# Mutating an antibody Fv against 8-oxo-dGTP diphosphatase

The target was 8-oxo-dGTP diphosphatase from Alteromonadales.

Target sequence: MQQQTISIAIVRNHHEQFLISRRQAGQHLAGKWEFPGGKVENGETTENAMIRELKEEVGLTAIDYQLFDALDFQYDELHLSLHFYLVTTFAYDAVAQEGQVIKWVSGAELTEYDFPKANMSVIRRLL

Starting Fv, numbered sequentially along each chain: VH: QVQLQQSGPDVVRPGVSVKISCKGSGYTFTDRNIHWVKQSHAKSLEWIGVIDPLFDEIKYNQKFKGKAAITVDKSSSTAYLELARLTSEDSAIYYCASSHGLGPLDYWGQGTSVTVSS VL: DIVLTQSPATLSVTPGDSVSLSCRASQTIDDELHWYQQKSHESPRLLIKYADILQSGIPSRFSGSGSGTDFTLSINSVETEDFGMYFCQQNDDSPITFGAGTKLELK

Modelled complex:
């Protein structure tokens, strides 16, 4: 059984808004929204993976951040270890760099968006 | 304010097709998915399908494949439901509704009554 | 398809009563259960999302609870404008399905 570690950036700006994105729906995502993030590479910490993915996907450089939550989630034969970082200070403006749609939404608005199930417990804690 | 305005009621003969419109306003049209829901005389609600207008992706309830066709016109911010080869079982109120993703359905159109009569 | 079973089918009450409406799923749907109100001659209106989150603009006398297979919509001190149909809906698995509804009516 392969284990995969994913690092996720929950970016909150000065207006208490969160950065979310949506890609073309795959069979597993079904048009769901997500926070920026991706796979942790061999030899990479979860912290550094979050920083790298945030810059690659939306052009932001994380400055102040902390581990907010960590969850395990089982998909058939794949075990996912999810690490969520709350990023509260960052440089540059967010620009979609991978063909995704990005939005800034308030905490109250987060519940209007359909997220993967693993994210819902984390979203409830943000509220 | 998100608003969904549907076309008016239709009375049609068996065997023809009908096309119902749902015009979105008060938001960026490609930001939300549009669902279609049938409400029969027994007041039961049946999900027909959903379209993601940003990516032109459609999912249908298997029960409605071959009966329903969902399309959008992004330039007019309008979604359409076409119902083919109508029978009396297709007589119902049809709603469009919006969501981010597959639910919840946070805004609903006013409904379009379709009556199939001989 | 996931079947949602609502009970009771009809609930007759006097304004001021507190009531609970049940929705049971045929398999676990975690918290992906939403509640709608439909008044006579109107479209459905979203009340509660993800089992227990109140939709913006909905009075606080409405609340939701439950997870997995058993869900409850509660109305604390029913008001006359609350009479109508109440539907639950799941989006955990395709196709999206609704319960058959509970009619809340004046006693």

All structures were computed, and each binding change reflects how a structure prediction model scored the variant's interface, not a measurement.

1. VH Phe55→Leu in CDR-H2, with VL Asp31→Ser in CDR-L1, ranked lower than the starting Fv, which remained the working design. The pair removed an aromatic ring and a negative charge. Neither Fv was placed confidently on the target, so contacts could not explain the difference.

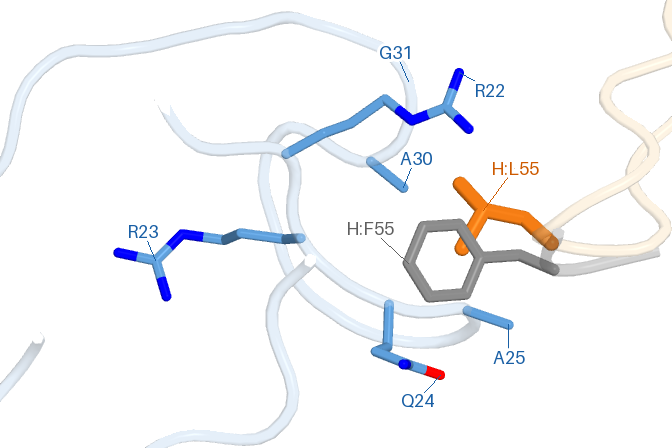
VH Phe55→Leu near target Arg22, Arg23 and Gln24, with the old side chain in gray, the new one in orange and target residues in blue. Throughout, dashed lines are the polar contacts of just the one model drawn; the text counts only contacts that most of the models share.

2. VH His100→Pro and VH Leu105→His, both in CDR-H3, reduced predicted binding and were discarded. Proline restricts the backbone and lacks an amide hydrogen, while histidine is more polar than leucine. With the pose still uncertain, neither change could be singled out.

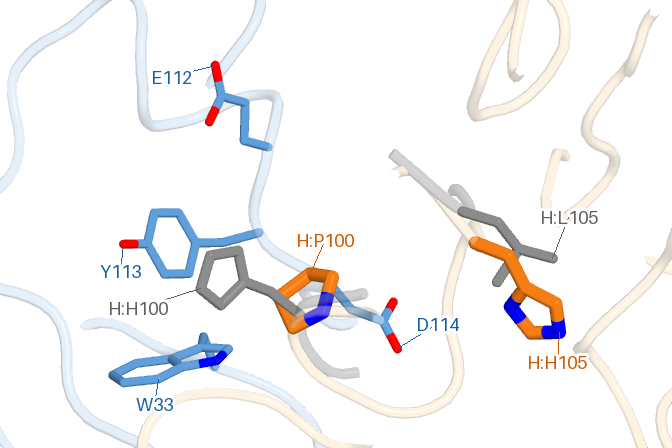
VH His100→Pro and Leu105→His, with target Trp33, Glu112, Tyr113 and Asp114.

3. With VH Leu54→Arg in CDR-H2, predicted affinity decreased, and leucine stayed. A long, positively charged side chain had replaced a hydrophobic one, but there was no reliable complex in which to trace its effect.

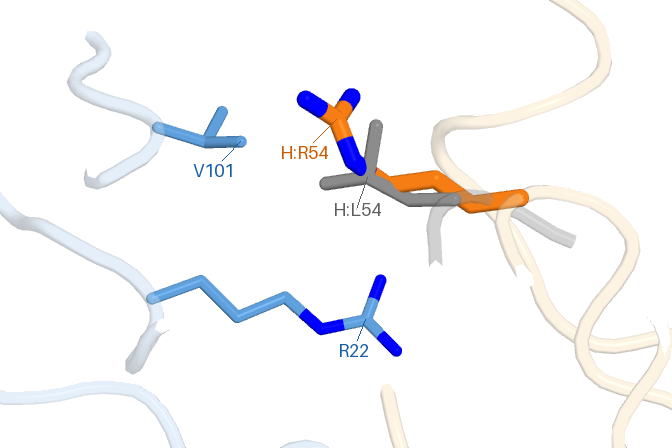
VH Leu54→Arg, with target Arg22 and Val101.

4. The CDR-H3 pair VH Gly101→Ala and VH Leu102→Ile was inferior by the score and was not kept. Both mutations tend to narrow a loop's backbone options, although the binding mode remained too uncertain to show whether that mattered.

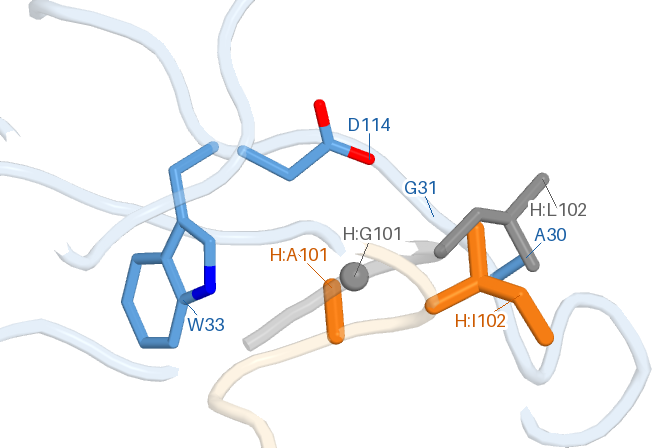
VH Gly101→Ala and Leu102→Ile, with target Ala30, Gly31, Trp33 and Asp114.

5. VH Pro53→Leu and VH Leu54→Met in CDR-H2 improved predicted binding, and this variant became the working design. The Fv now had a defined pose, in which Met54 packed against target Trp33 and Val101. Methionine's flexible, nonpolar chain plausibly suited this hydrophobic patch better than the arginine of variant 3. Leu53 made no consistent contact, but removing proline may have let the loop adjust, so the gain could not be assigned to either mutation alone.

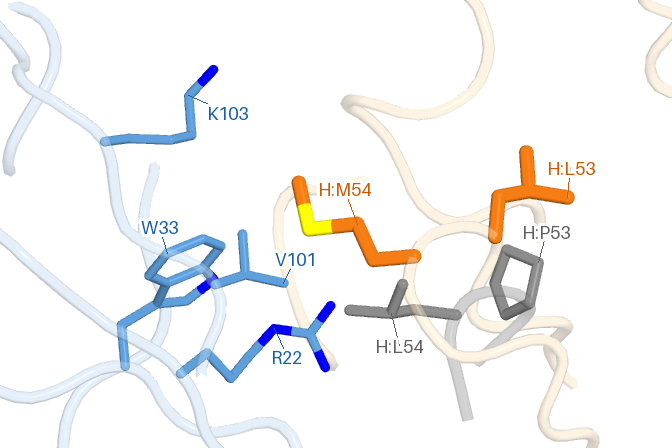
VH Pro53→Leu and Leu54→Met, with target Arg22, Trp33, Val101 and Lys103.

6. VL Lys49→Ala, in the framework just before CDR-L2, ranked far lower and was rejected. Lys49 had both hydrogen-bonded to and packed against Thr111, in a target helix. Alanine has neither the reach nor the amino group for that role, and the variant lost its defined pose. This framework residue therefore appeared to be part of the binding surface.

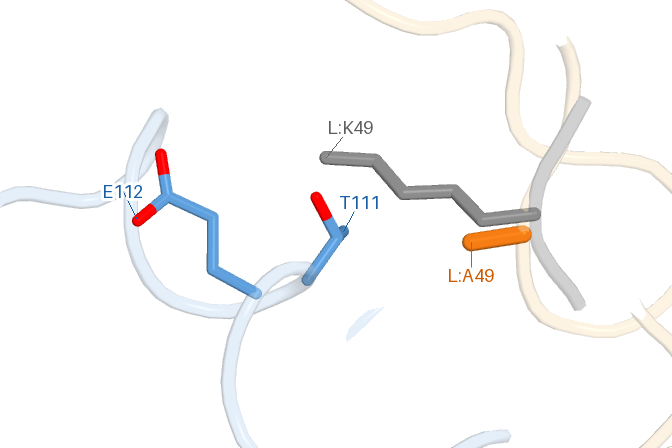
VL Lys49→Ala, with target Thr111 and Glu112.

7. VH Phe55→Ser in CDR-H2 was expected to reduce affinity, so phenylalanine was retained. Its ring had rested against target Arg22, Arg23 and Gln24, where a strand runs into a loop. With serine, the Fv could no longer be positioned reliably. These polar target residues also offer aliphatic surface, and serine was probably too small to cover it.

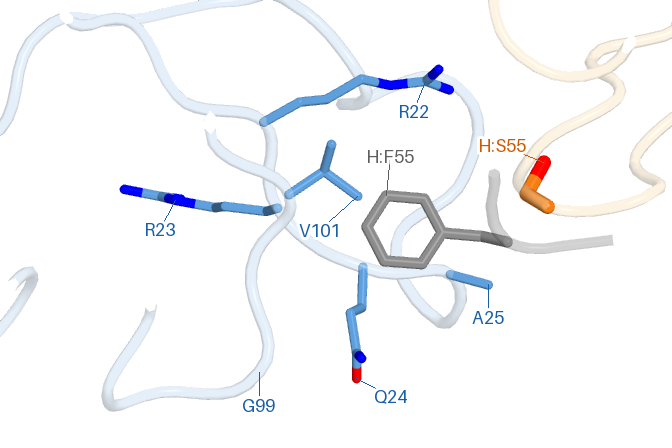
VH Phe55→Ser, with target residues including Arg22, Arg23, Gln24 and Val101.

8. Predicted affinity fell with VL Tyr50→Asn and VL Asp52→Tyr in CDR-L2, and the pair was dropped. Tyr50 had hydrogen-bonded to the backbone of target Tyr113, packed against Met120 and used its own backbone to bond with Arg124. The shorter Asn50 held no lasting contact. Asp52 had formed a salt bridge with Arg124, whereas Tyr52 only grazed that residue and Lys117.

Salt bridges from VL Asp31 to target Arg124 and from VL Asp92 to target Lys117 also disappeared. These combined losses apparently outweighed any relief as VH Asp106 ceased to lie near the like-charged target Glu112.

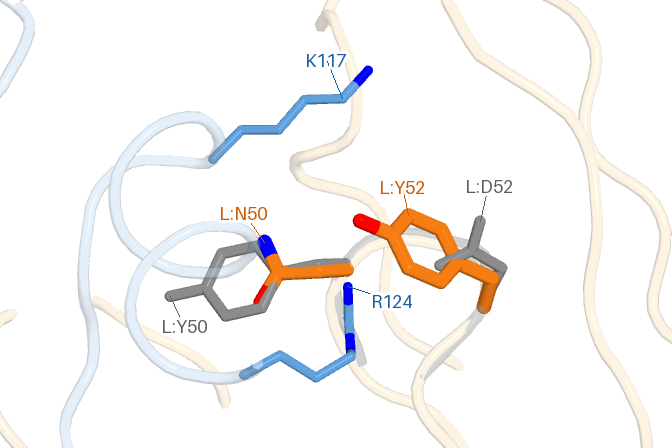
VL Tyr50→Asn and Asp52→Tyr, with target Lys117 and Arg124 and the old binder laid onto the new pose.

9. VH Phe55→Glu in CDR-H2 was far inferior by the score, leaving the working design as it was. The ring's packing on target Arg22, Arg23 and Gln24 gave way to an uncertain pose. An acid might seem a natural partner for arginines, but this result, like that for serine, suggested that broad nonpolar contact mattered more here than complementary charge.

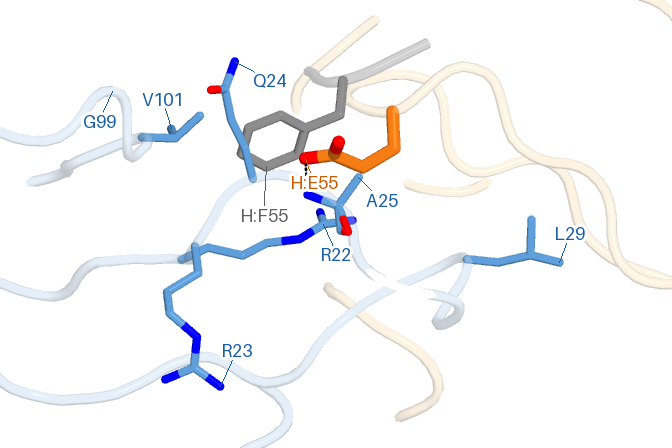
VH Phe55→Glu, with target residues including Arg22, Arg23, Gln24 and Val101.

10. VH Leu102→Tyr in CDR-H3, with VL Asp52→Glu in CDR-L2, left predicted binding essentially unchanged and was not adopted. Tyr102 packed against target Ala25 and Leu29, and VL Tyr50 gained contact with target Asp114. However, the backbone hydrogen bonds from VH positions 102 and 103 to Asp114 were lost, as was the packing of VL Asp30 on target Lys117. Glu52 kept aspartate's charge but not its salt bridge to target Arg124. VH Asp106 again no longer sat near target Glu112, and the gains and losses may have cancelled.

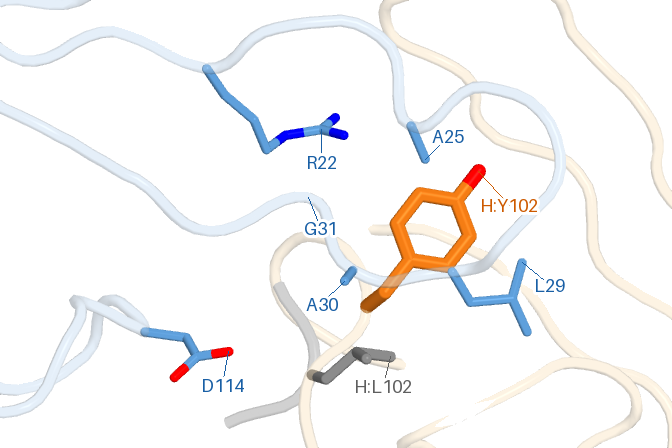
VH Leu102→Tyr, with target residues including Ala25, Leu29 and Asp114.

11. VH Pro104→Ile in CDR-H3 ranked higher and was carried forward. Proline had made no persistent contact, whereas isoleucine packed against Asp114 in a target loop. VH Leu102 also gained contact with target Gly31, and VL Glu32 no longer lay close to the like-charged Asp114. Releasing proline's backbone constraint may have allowed a closer fit with less repulsion.

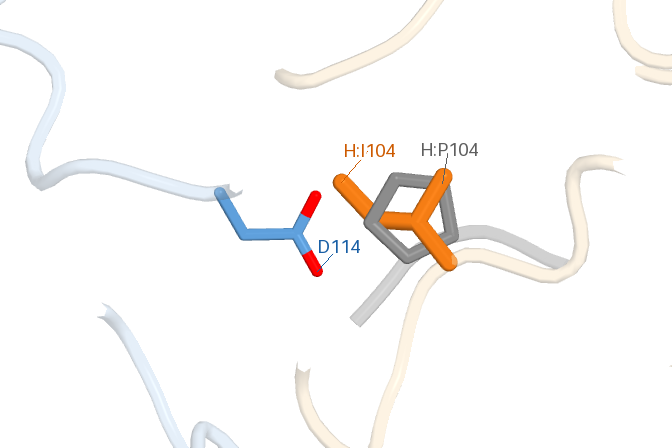
VH Pro104→Ile, with target Asp114 and the old binder laid onto the new pose.

12. For VH Phe55→Met in CDR-H2, predicted binding was reduced, and the mutation was set aside. Phenylalanine had by now spanned target Arg22, Arg23, Gln24 and Val101, but methionine reached only Gln24. VH Lys59 lost its hydrogen bond to the backbone of target Gly26, and both it and VH Leu102 lost contact with target Leu29. Hydrophobicity alone thus seemed insufficient, and the ring's flat shape probably mattered too.

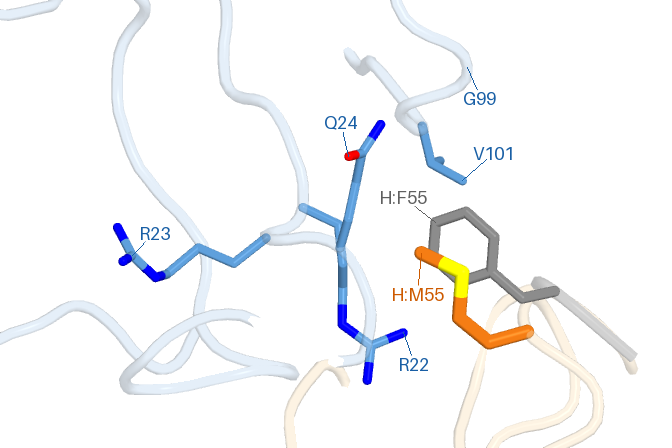
VH Phe55→Met, with target Arg22, Arg23, Gln24, Gly99 and Val101.

13. VH Leu102→Met and VH Asp106→Leu in CDR-H3 were together expected to enhance affinity, and both entered the working design. Leu102 had packed against target Leu29 and Gly31, while Met102 touched Ala30 and made a backbone hydrogen bond to Asp114. Asp106 had no stable contact at this stage, but Leu106 packed against target Glu112. Leucine could cover that glutamate's aliphatic portion without the repulsion risked by aspartate. The gain came despite the loss of a salt bridge between VH Asp31 and target Lys103.

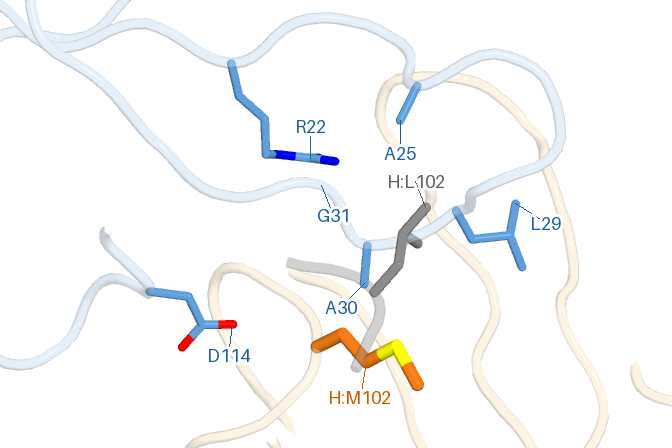
VH Leu102→Met, with target residues including Leu29, Ala30, Gly31 and Asp114.

14. The reversion VH Met102→Leu in CDR-H3 ranked about the same, so Met102 stayed in the working design. Packing shifted from target Ala30 to Gly31, while the backbone hydrogen bond to Asp114 persisted. Either hydrophobic side chain appeared acceptable, which implied that Leu106 accounted for most of the previous gain.

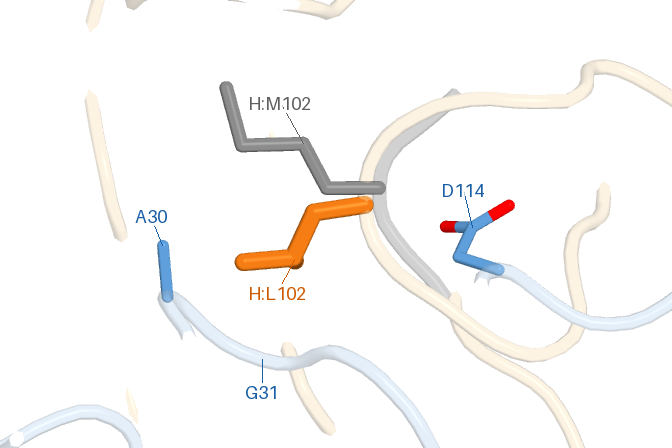
VH Met102→Leu, with target Ala30, Gly31 and Asp114.

15. With VH Met102→Leu in CDR-H3 and VL Asp92→Tyr in CDR-L3, predicted affinity increased, and both mutations were kept. Leu102 gave up methionine's contact with target Ala30 but preserved the backbone bond to Asp114, and VH His100 gained a hydrogen bond to target Tyr113. Since the reversion alone had been neutral, Tyr92 was the likelier source of the gain. Neither Asp92 nor Tyr92 touched the target consistently here, so any effect was presumably indirect.

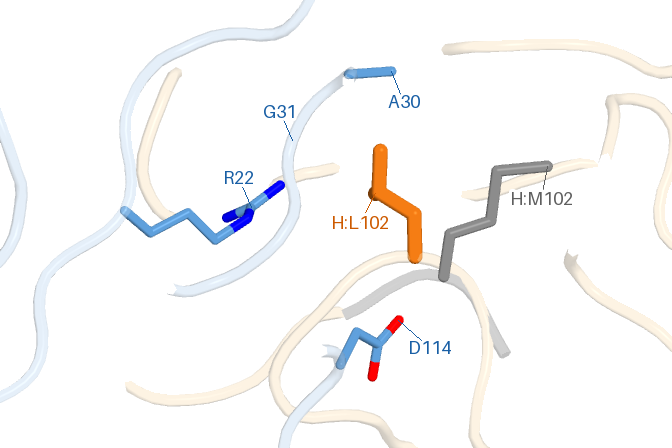
VH Met102→Leu, with target Arg22, Ala30, Gly31 and Asp114.

Variant 15 was the best design overall, ranking far above the start with a confidently predicted interface. It carried VH Pro53→Leu, Leu54→Met, Pro104→Ile and Asp106→Leu, together with VL Asp92→Tyr.

Final Fv: VH: QVQLQQSGPDVVRPGVSVKISCKGSGYTFTDRNIHWVKQSHAKSLEWIGVIDLMFDEIKYNQKFKGKAAITVDKSSSTAYLELARLTSEDSAIYYCASSHGLGILLYWGQGTSVTVSS VL: DIVLTQSPATLSVTPGDSVSLSCRASQTIDDELHWYQQKSHESPRLLIKYADILQSGIPSRFSGSGSGTDFTLSINSVETEDFGMYFCQQNYDSPITFGAGTKLELK

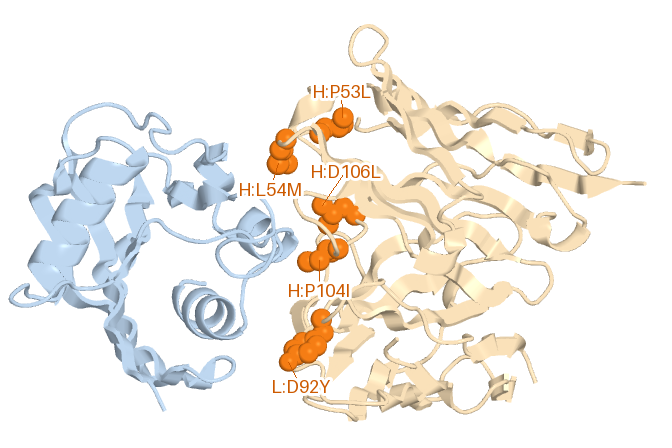
The whole final complex, with the target in pale blue, the binder in pale orange and side chains that differ from the start as orange spheres.

In CDR-H2, the predictions favored an aromatic VH Phe55 across target Arg22, Arg23, Gln24 and Val101, and a hydrophobic VH Met54 against Trp33 and Val101. Beside them, VH Asp52 paired with target Arg22, and VH Glu57 hydrogen-bonded to Gln24.

In CDR-H3, they favored VH His100 against target Trp33, Glu112 and Tyr113, backbone hydrogen bonds from VH 102 and 103 to Asp114, and a nonpolar VH Leu106 on Glu112. Leucine or methionine served at VH 102. Isoleucine outranked proline at VH 104, though it had no steady contact in the final model.

On VL, the favored arrangement placed Lys49 on target Thr111 and Tyr50 among Thr111, Tyr113, Phe115, Met120 and Arg124. Acidic side chains met the target's basic ones: VL Asp30 with Lys117, Glu32 with Lys32, and Asp31 and Asp52 with Arg124. Several of these contacts were never tested individually.

The predictions argued against small, acidic or flexible replacements for VH Phe55, arginine at VH 54, truncating VL Lys49 and replacing VL Tyr50 and Asp52 together. More tentatively, they favored keeping the binder's acidic side chains away from target Glu112 and Asp114.